# Editing a minibinder against a heme-binding protein from Eurotiales

The site on this heme-binding protein from Eurotiales posed a mixed chemical problem. Its helices presented small nonpolar side chains and a tryptophan among arginines, a histidine and a glutamate, so a partner had to cover hydrophobic surface while accommodating charge. Every structure and binding outcome below came from computation, not measurement.

Target sequence: MEQIPPNPAPNQIPHRNLFEFPYGEPIILDEAKALITAAERAAYARGLRMCLTVMDSGGNLVAFQRMDGALLISISASHEKARTAVLMKATSKAPENIVTAGGLGLTYLSAGVIAVRGGIPLVRDGKIIGSFAASGGTLEDDEHISWVGASTLRTL

Starting binder, 88 residues: SDDLLIDLIDSLIEALLDALDKGEFDEKSPEDARELLREIVREVLEDHGVEDDEALFQELFQIAIDVFPQYAIQNGISSEFDKELFDR

In silico complex, binder last:
């Protein structure tokens, strides 16, 4: 009998270090602005025009910036990516992977999440304090810029 | 200053995502993954002409440590990976 590589389970929720993390006190406005400034710098240096969103630990908007020339669809996309990241305690790439695998993964769309990368949970001291999202480039651009924004939290 | 740190973070994220896409972290022990992260951080600092700044190295490495486990878990890289052990 030939050994078969482990088959990824369809619709498997990604492993969940963050599922143990409670929602904490929300990110404050000055911190949200700093993340947006860092992401804007990286986007600008790469010739990207992005919509950048920070939400709090409840999934409510804290700060938003539309760079001049950004696609208008990126406004709602960045909001929904940020919301998805907080609600799922995972990057918005997690539901993208689940939907891409097919099957029951499509049920995440009925929960009102966006299944496309670019939204990152913000974690501090083992608690989820919000989320950061970027939209307006390729999927790879959005992923990159969203991580630049989210990673800036550690410098604050 | 702040602009340099942001530029370093930008370069770090690019290098991490590239390494992950190329499978460079596949099947690594947590200790080997930490060492690869150190190498990536050193290369980023070298590319920016600040390879001798140990304080920047430690700061950027801590950022990599915080970013990598979350991303690795989402992409299935860390099936043998214990985030608490890795963070120590």
């Amino acid at each position: 009998m030939e050994q078969i590589p482990p088959n990824p389970a369809p619709n498997q929720i990604p492993h969940r270090n963050l599922f143990e993390f409670p929602y904490g006190e929300p990110i404050i406005l000055d911190e949200a602005k700093a993340l947006i400034t860092a992401a804007e710098r990286a986007a600008y240096a790469r010739g990207l025009r992005m919509c950048l969103t920070v939400m709090d630990s409840g999934g409510n908007l804290v700060a938003f910036q539309r760079m001049d020339g950004a696609l208008l669809i990126s406004i709602s996309a960045s909001h929904e990516k940020a919301r998805t990241a907080v609600l799922m305690k995972a990057t918005s790439k997690a539901p993208e992977n689940i939907v891409t695998a097919g099957g029951l993964g499509l049920t995440y769309l009925s929960a009102g999440v966006i299944a496309v990368r670019g939204g990152i949970p913000l974690v501090r001291d083992g608690k989820i304090i919000g989320s950061f999202a970027a939209s307006g480039g390729t999927l790879e651009d959005d992923e990159h810029i969203s991580w630049v924004g989210a990673s800036t939290l550690r410098t604050l | 200053s702040d602009d340099l740190l942001i530029d370093l973070i930008d370069s770090l994220i690019e290098a991490l995502l590239d390494a992950l896409d190329k499978g460079e972290f596949d099947e690594k022990s947590p200790e080997d993954a930490r060492e690869l992260l150190r190498e990536i951080v050193r290369e980023v600092l070298e590319d920016h002409g600040v390879e001798d700044d140990e304080a920047l190295f430690q700061e950027l490495f801590q950022i990599a440590i915080d970013v990598f486990p979350q991303y690795a878990i989402q992409n299935g890289i860390s099936s043998e990976f214990d985030k608490e052990l890795f963070d120590r």

Helix 1 of the starting binder lay across the target's helices. Its L5, I6, I9, I13 and L17 supplied nonpolar packing, while D3 and D7 paired with target R41, and D10 and E14 with target R46. Helix 3 met target W147, S151 and R154, and the following loop added further contacts.

Each trial edited the template, meaning the best design so far, and was compared with it. Residues below belong to the binder unless assigned to the target.

## Trial 1: D10->N + E59->D + N75->Y + K83->A

With these edits, the binder's predicted engagement with the target was severely impaired. In helix 1, D10 had packed against target A42 and V148, formed a salt bridge with target R46 and hydrogen-bonded to target H144. Neutral N10 kept only a hydrogen bond to the histidine, and loop residue Y75 lost the bond N75 had made to target K93. Position 59 stayed marginal and position 83 made no steady contact. The missing charge at position 10 was a plausible cause, though not an isolated one.

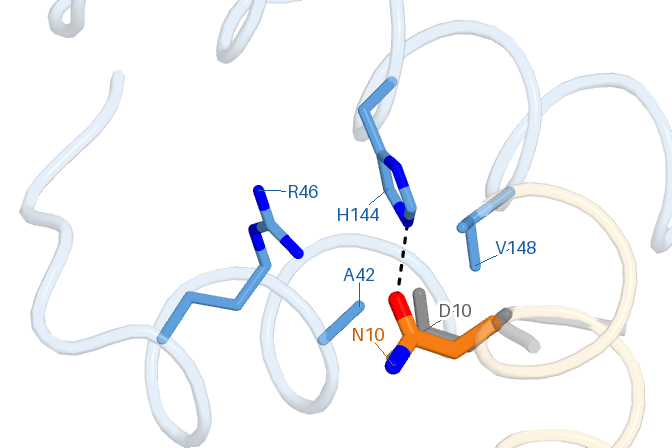
D10->N is shown with target A42, R46, H144 and V148, with the old side chain gray, the new one orange and target residues blue. Only one of the repeated predictions is pictured each time, with dashes for its possible hydrogen bonds; only those that persist from model to model count as bonds in the text.

## Trial 2: I6->T + D10->E + Q62->M + I73->T

Once these edits were introduced, the design became a much weaker binder in the model and adopted a different pose. T6 left target A38 and R41 for target W147, E10 paired with target R16 instead of R46, and M62 moved from the fringe of target R154 onto R46. T73 lost the contact with target N17. Keeping an acid at position 10 was not enough to hold the arrangement in this combination.

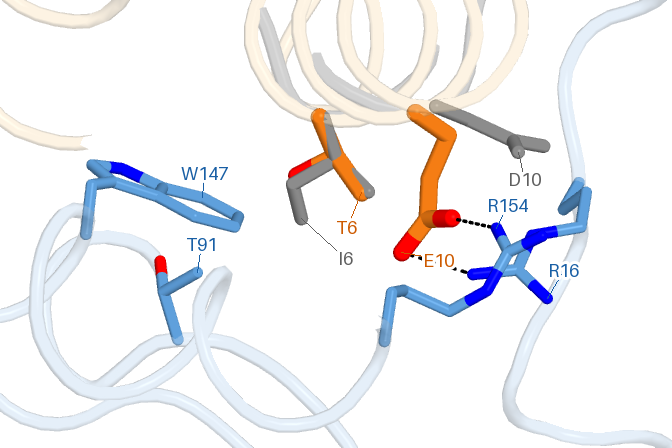
D10->E + I6->T is shown with target R16, T91, W147 and R154, the old binder laid onto the new pose.

## Trial 3: V67->L + Y71->E

With this pair introduced, predicted affinity fell sharply. In helix 3, L67 kept valine's contact with target W147 but lost target S151. Y71 had packed against target E143 and W147 and hydrogen-bonded to the glutamate. E71 gained a salt bridge to target K93 and a hydrogen bond to the tryptophan, but sat close to the like charge of target E143. Repulsion may have contributed, as may the packing lost at I9, D66 and Q70.

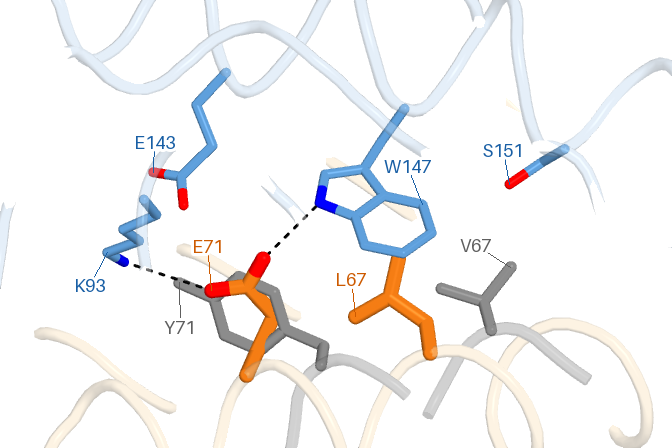
Y71->E + V67->L is shown with target K93, E143, W147 and S151.

## Trial 4: S29->T + Q58->E + I73->N + Q74->A

When the binder took on these edits, its predicted engagement was enhanced. In the loop after helix 3, N73 gave up isoleucine's contact with target N17, and A74 exchanged packing on target A90 and T91 for a backbone hydrogen bond to target N97. Positions 29 and 58 had no steady contact before or after. As the pose shifted, Q62 gained packing on target R154, while L17 and Y71 each lost some. No single edit could be credited, and all four entered the template.

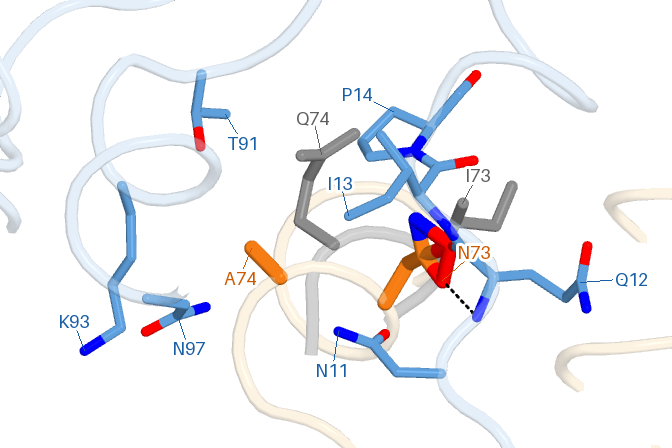
Q74->A + I73->N is shown with target residues including P14, T91, K93 and N97.

## Trial 5: I6->V + V67->I + A74->P + D87->T

These edits made the design a weaker binder in the model. V6 still packed on target A38 and R41, I67 still met target W147, and position 87 stayed clear of the target. P74 lost the backbone hydrogen bond to target N97. Proline lacks an amide hydrogen and restricts the backbone, which could explain that loss, although the shorter side chain at position 6 may also have mattered.

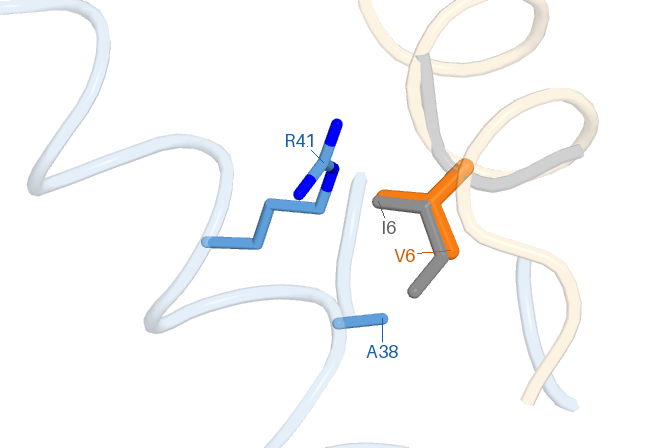
I6->V is shown with target A38 and R41.

## Trial 6: D10->M + I13->T + Q70->N + N73->L

Predicted affinity dropped steeply with these edits. M10 kept packing on target A42 but lost aspartate's salt bridge and hydrogen bond. I13 had spanned target H144, W147 and V148, whereas the smaller, polar T13 reached only the valine. N70 lost target L18, and L73 made no steady contact. Helix 1 had thus surrendered both polar and nonpolar interactions, a likely source of the decline.

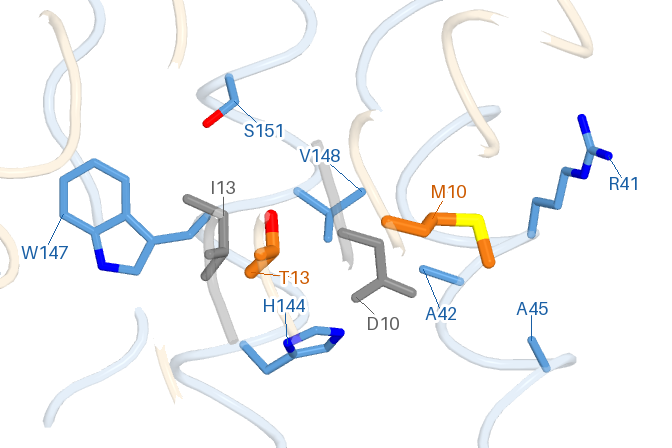
D10->M + I13->T is shown with target residues including A42, H144, W147 and V148.

## Trial 7: D3->E + N73->Q

With this pair, predicted engagement was impaired. Each edit added one methylene group. E3, early in helix 1, preserved the packing and salt bridge with target R41, while Q73 only grazed target P14, R16 and N17. The pose shifted, but the contacts did not explain the outcome.

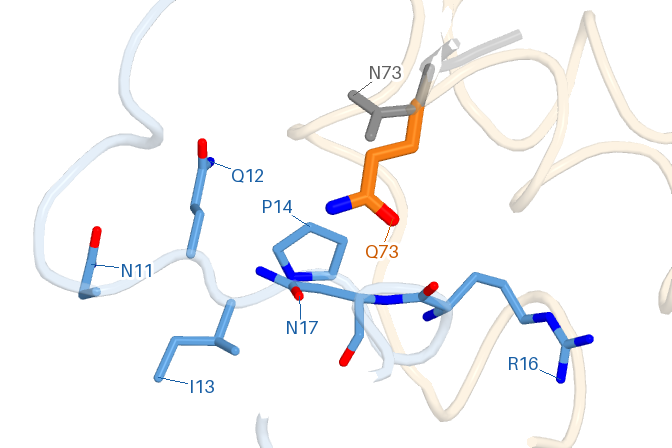
N73->Q is shown with target residues including P14, R16 and N17.

## Trial 8: E59->L + I77->A

Once this pair was introduced, the design became a tighter binder in the model. In helix 3, E59 had packed on target T155, whereas L59 lay against target R154. Leucine can cover the aliphatic stem of an arginine, which may have helped, but the loop edit at position 77 could have acted indirectly despite making no steady contact. The pose changed, with helix 1 keeping its partners and Q70 and Y71 no longer in steady contact. Both edits were carried forward.

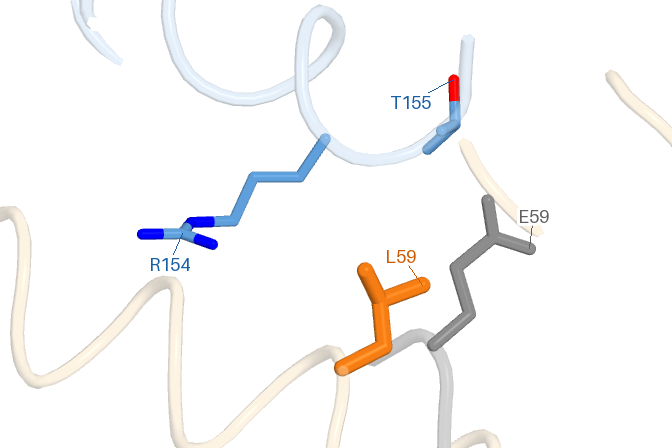
E59->L is shown with target R154 and T155.

## Trial 9: I6->V + Y71->W

With these edits introduced, predicted affinity fell markedly. In a different pose, V6 left target A38 and R41 for target I13, H15 and W147. Neither aromatic residue at position 71 made steady contact. Because V6 had kept its partners in trial 5, valine alone seemed unlikely to explain the relocation.

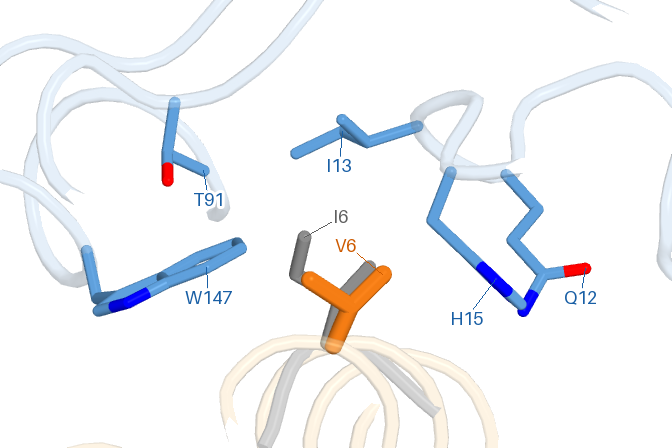
I6->V is shown with target residues including I13, H15 and W147, the old binder laid onto the new pose.

## Trial 10: I9->T + L20->K + D66->N + Q70->N

When the binder took on these edits, its predicted engagement was greatly impaired. T9 moved from target V148 and S151 to W147. In helix 3, N66 lost aspartate's packing and salt bridge with target R154 and landed on target A42 and V148. Positions 20 and 70 had no steady contact. Weakening a hydrophobic contact and a charge pair together may have permitted the different pose.

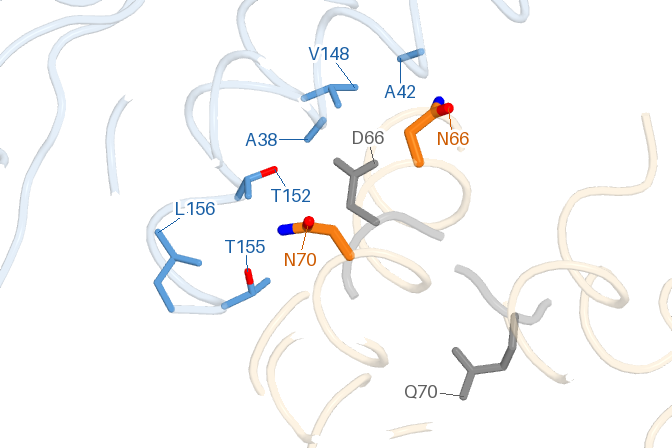
D66->N + Q70->N is shown with target residues including A38, A42, V148 and T155, the old binder laid onto the new pose.

## Trial 11: E14->H + D66->R + P69->L + D82->S

These edits made the design a far weaker binder in the model, with no reliable placement on the target. E14 and D66 had formed salt bridges with target R46 and R154, respectively, whereas P69 and D82 had lacked steady contacts. Removing both acids, and reversing the charge of one, plausibly disfavored the arginine-rich site.

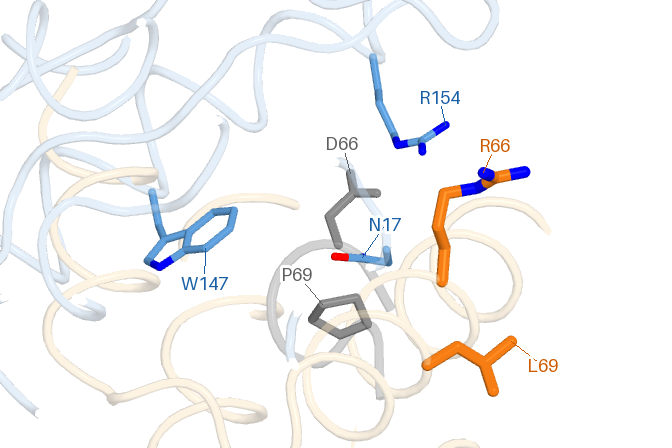
D66->R + P69->L is shown with target N17, W147 and R154, the variant laid onto the template's pose.

## Trial 12: I9->V + D66->N

Predicted affinity fell sharply with this pair. The shorter V9 only brushed target V148 and S151, on which isoleucine had packed. N66 left target R154 for target Q3 and I4, hydrogen-bonding to the latter's backbone. Although both edits were conservative, each gave up an established interaction, and their effects could not be separated.

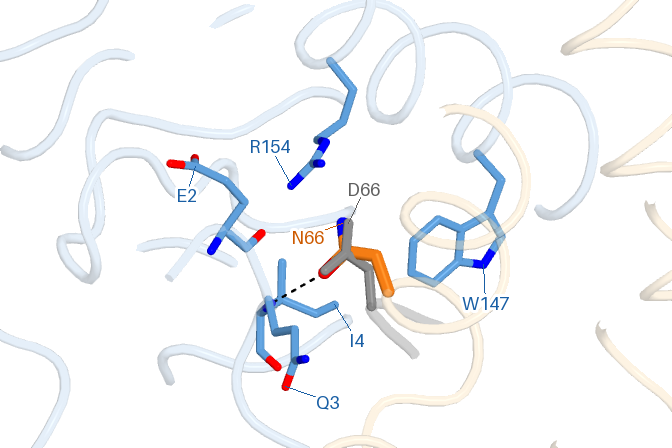
D66->N is shown with target residues including Q3, I4 and R154.

## Trial 13: D66->T + P69->R + N75->D + F86->Q

With these edits, predicted engagement was severely impaired and the pose changed. T66 hydrogen-bonded to target R154, but a neutral hydroxyl could not reproduce the salt bridge. R69 barely reached target F21, and positions 75 and 86 made no steady contact. The result was consistent with a preference for an acid at position 66.

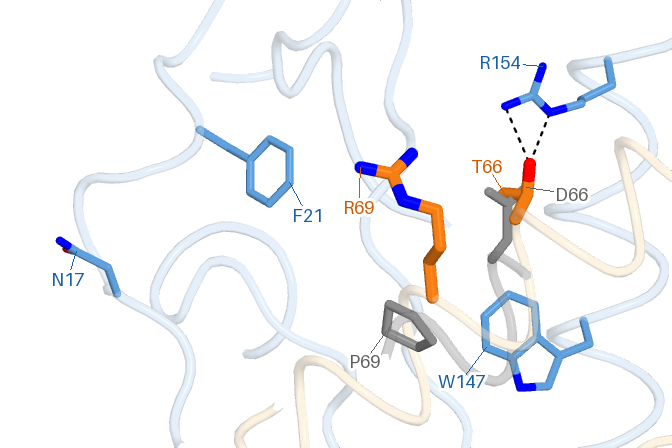
D66->T + P69->R is shown with target N17, F21, W147 and R154.

## Trial 14: D7->V + D10->K + E14->D + P69->L

Once these edits were introduced, the design became a much weaker binder in the model, and its position on the target was uncertain. V7 removed an acid that had paired with target R41. K10 put a positive charge, and D14 a shorter acid, where the template had engaged target R46 and H144. Disrupted charge pairing was a likely explanation, though the loop proline was also lost.

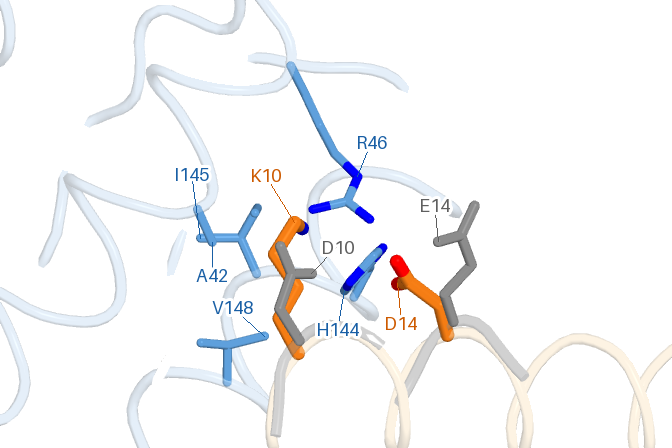
D10->K + E14->D is shown with target residues including R46, H144 and V148, the variant laid onto the template's pose.

## Trial 15: I6->V + R88->N

With this pair introduced, predicted affinity fell. V6 retained target A38 and R41 in a shifted pose, and the terminal residue made no steady contact in either form. Valine may have filled the space less completely, but the contacts offered no clear explanation.

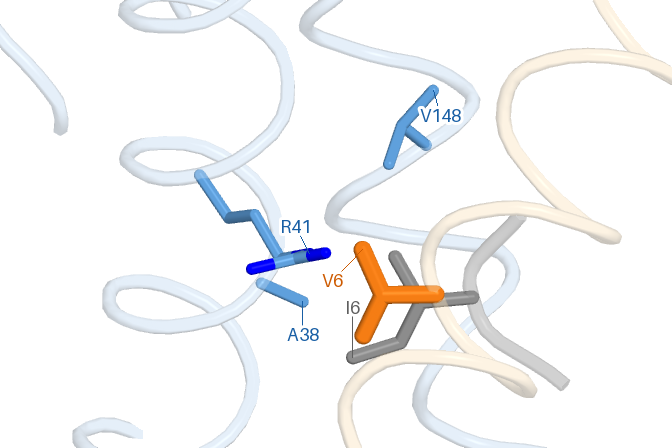
I6->V is shown with target A38, R41 and V148.

## Trial 16: I9->M + Q70->N + F81->M + F86->L

When the binder took on these edits, its predicted engagement was greatly impaired. In a different pose, flexible M9 left target V148 and S151 for W147, and N70 only skimmed the surface. The helix 4 phenylalanines had made little or no target contact and their replacements made no steady one, so any effect there may have come through the binder's own fold.

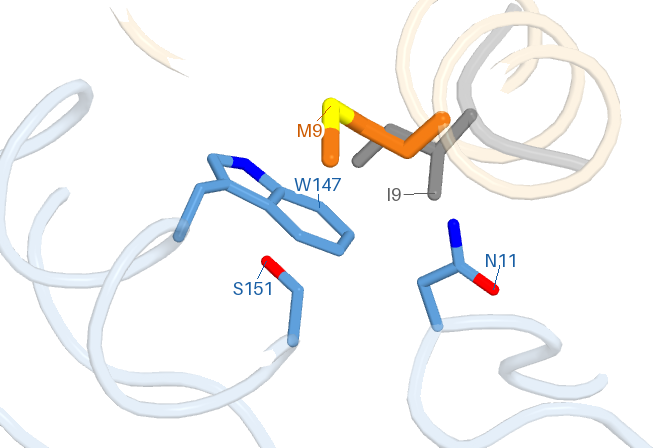
I9->M is shown with target N11, W147 and S151, the old binder laid onto the new pose.

## Trial 17: D10->F + L17->I + L20->A + F86->L

These edits made the design a far weaker binder in the model. F10 lost all of aspartate's partners and packed on target R154 in a different pose. I17 lost leucine's packing on target E143 and H144, while positions 20 and 86 stayed out of steady contact. A bulky, uncharged ring probably could not replace the polar network at position 10.

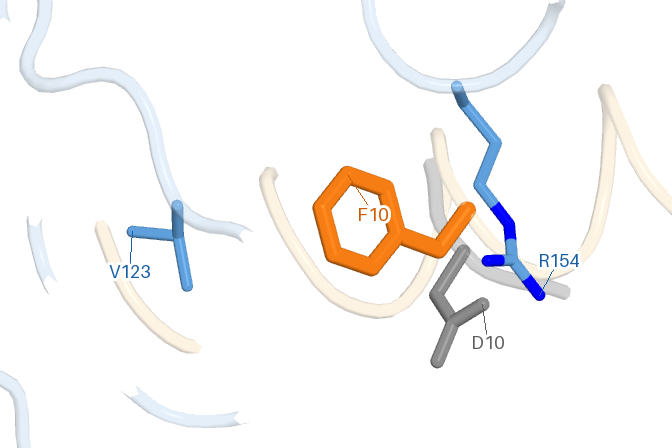
D10->F is shown with target V123 and R154, the old binder laid onto the new pose.

## What the predictions favored at this site

The best design came from trial 8 and carried S29->T + Q58->E + E59->L + I73->N + Q74->A + I77->A. It was predicted to bind better than the starting design, with a confidently modelled interface.

Final binder: SDDLLIDLIDSLIEALLDALDKGEFDEKTPEDARELLREIVREVLEDHGVEDDEALFELLFQIAIDVFPQYANANGASSEFDKELFDR

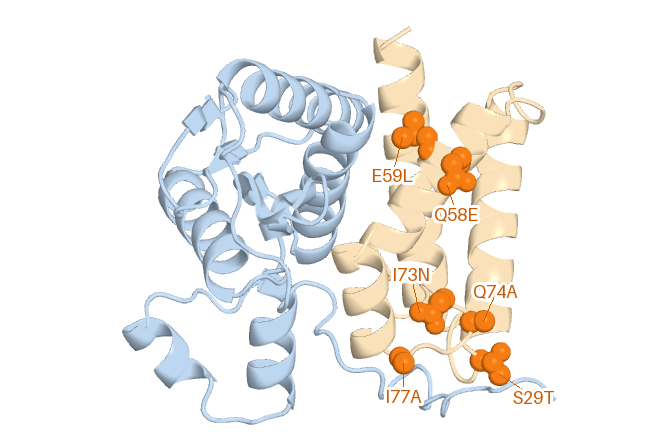
The final complex is shown with the target pale blue, the binder pale orange and side chains that differ from the start as orange spheres.

The predictions favored an unchanged helix 1, with acids at positions 3 and 7 facing target R41, and at 10 and 14 facing target R46 and H144. Every variant that replaced D10 fared far worse. Alongside these acids, the favored side chains were aliphatic: L5 on target T155, I6 on target A38 and R41, I9 on target V148 and S151, I13 on target H144, W147 and V148, and L17 on target E143 and H144.

On helix 3, the predictions favored surrounding target R154 with L59, Q62, I63 and an acidic D66, with V67 against target W147. The following loop ended without steady contacts, yet edits there could not be assumed harmless.

Changes to avoid were neutralizing or reversing the interface acids, shortening or otherwise replacing I6, I9 and I13, and placing an acid beside target E143. Because every trial combined edits, these preferences remained inferences, best supported by the repeated results at positions 6, 9, 10 and 66.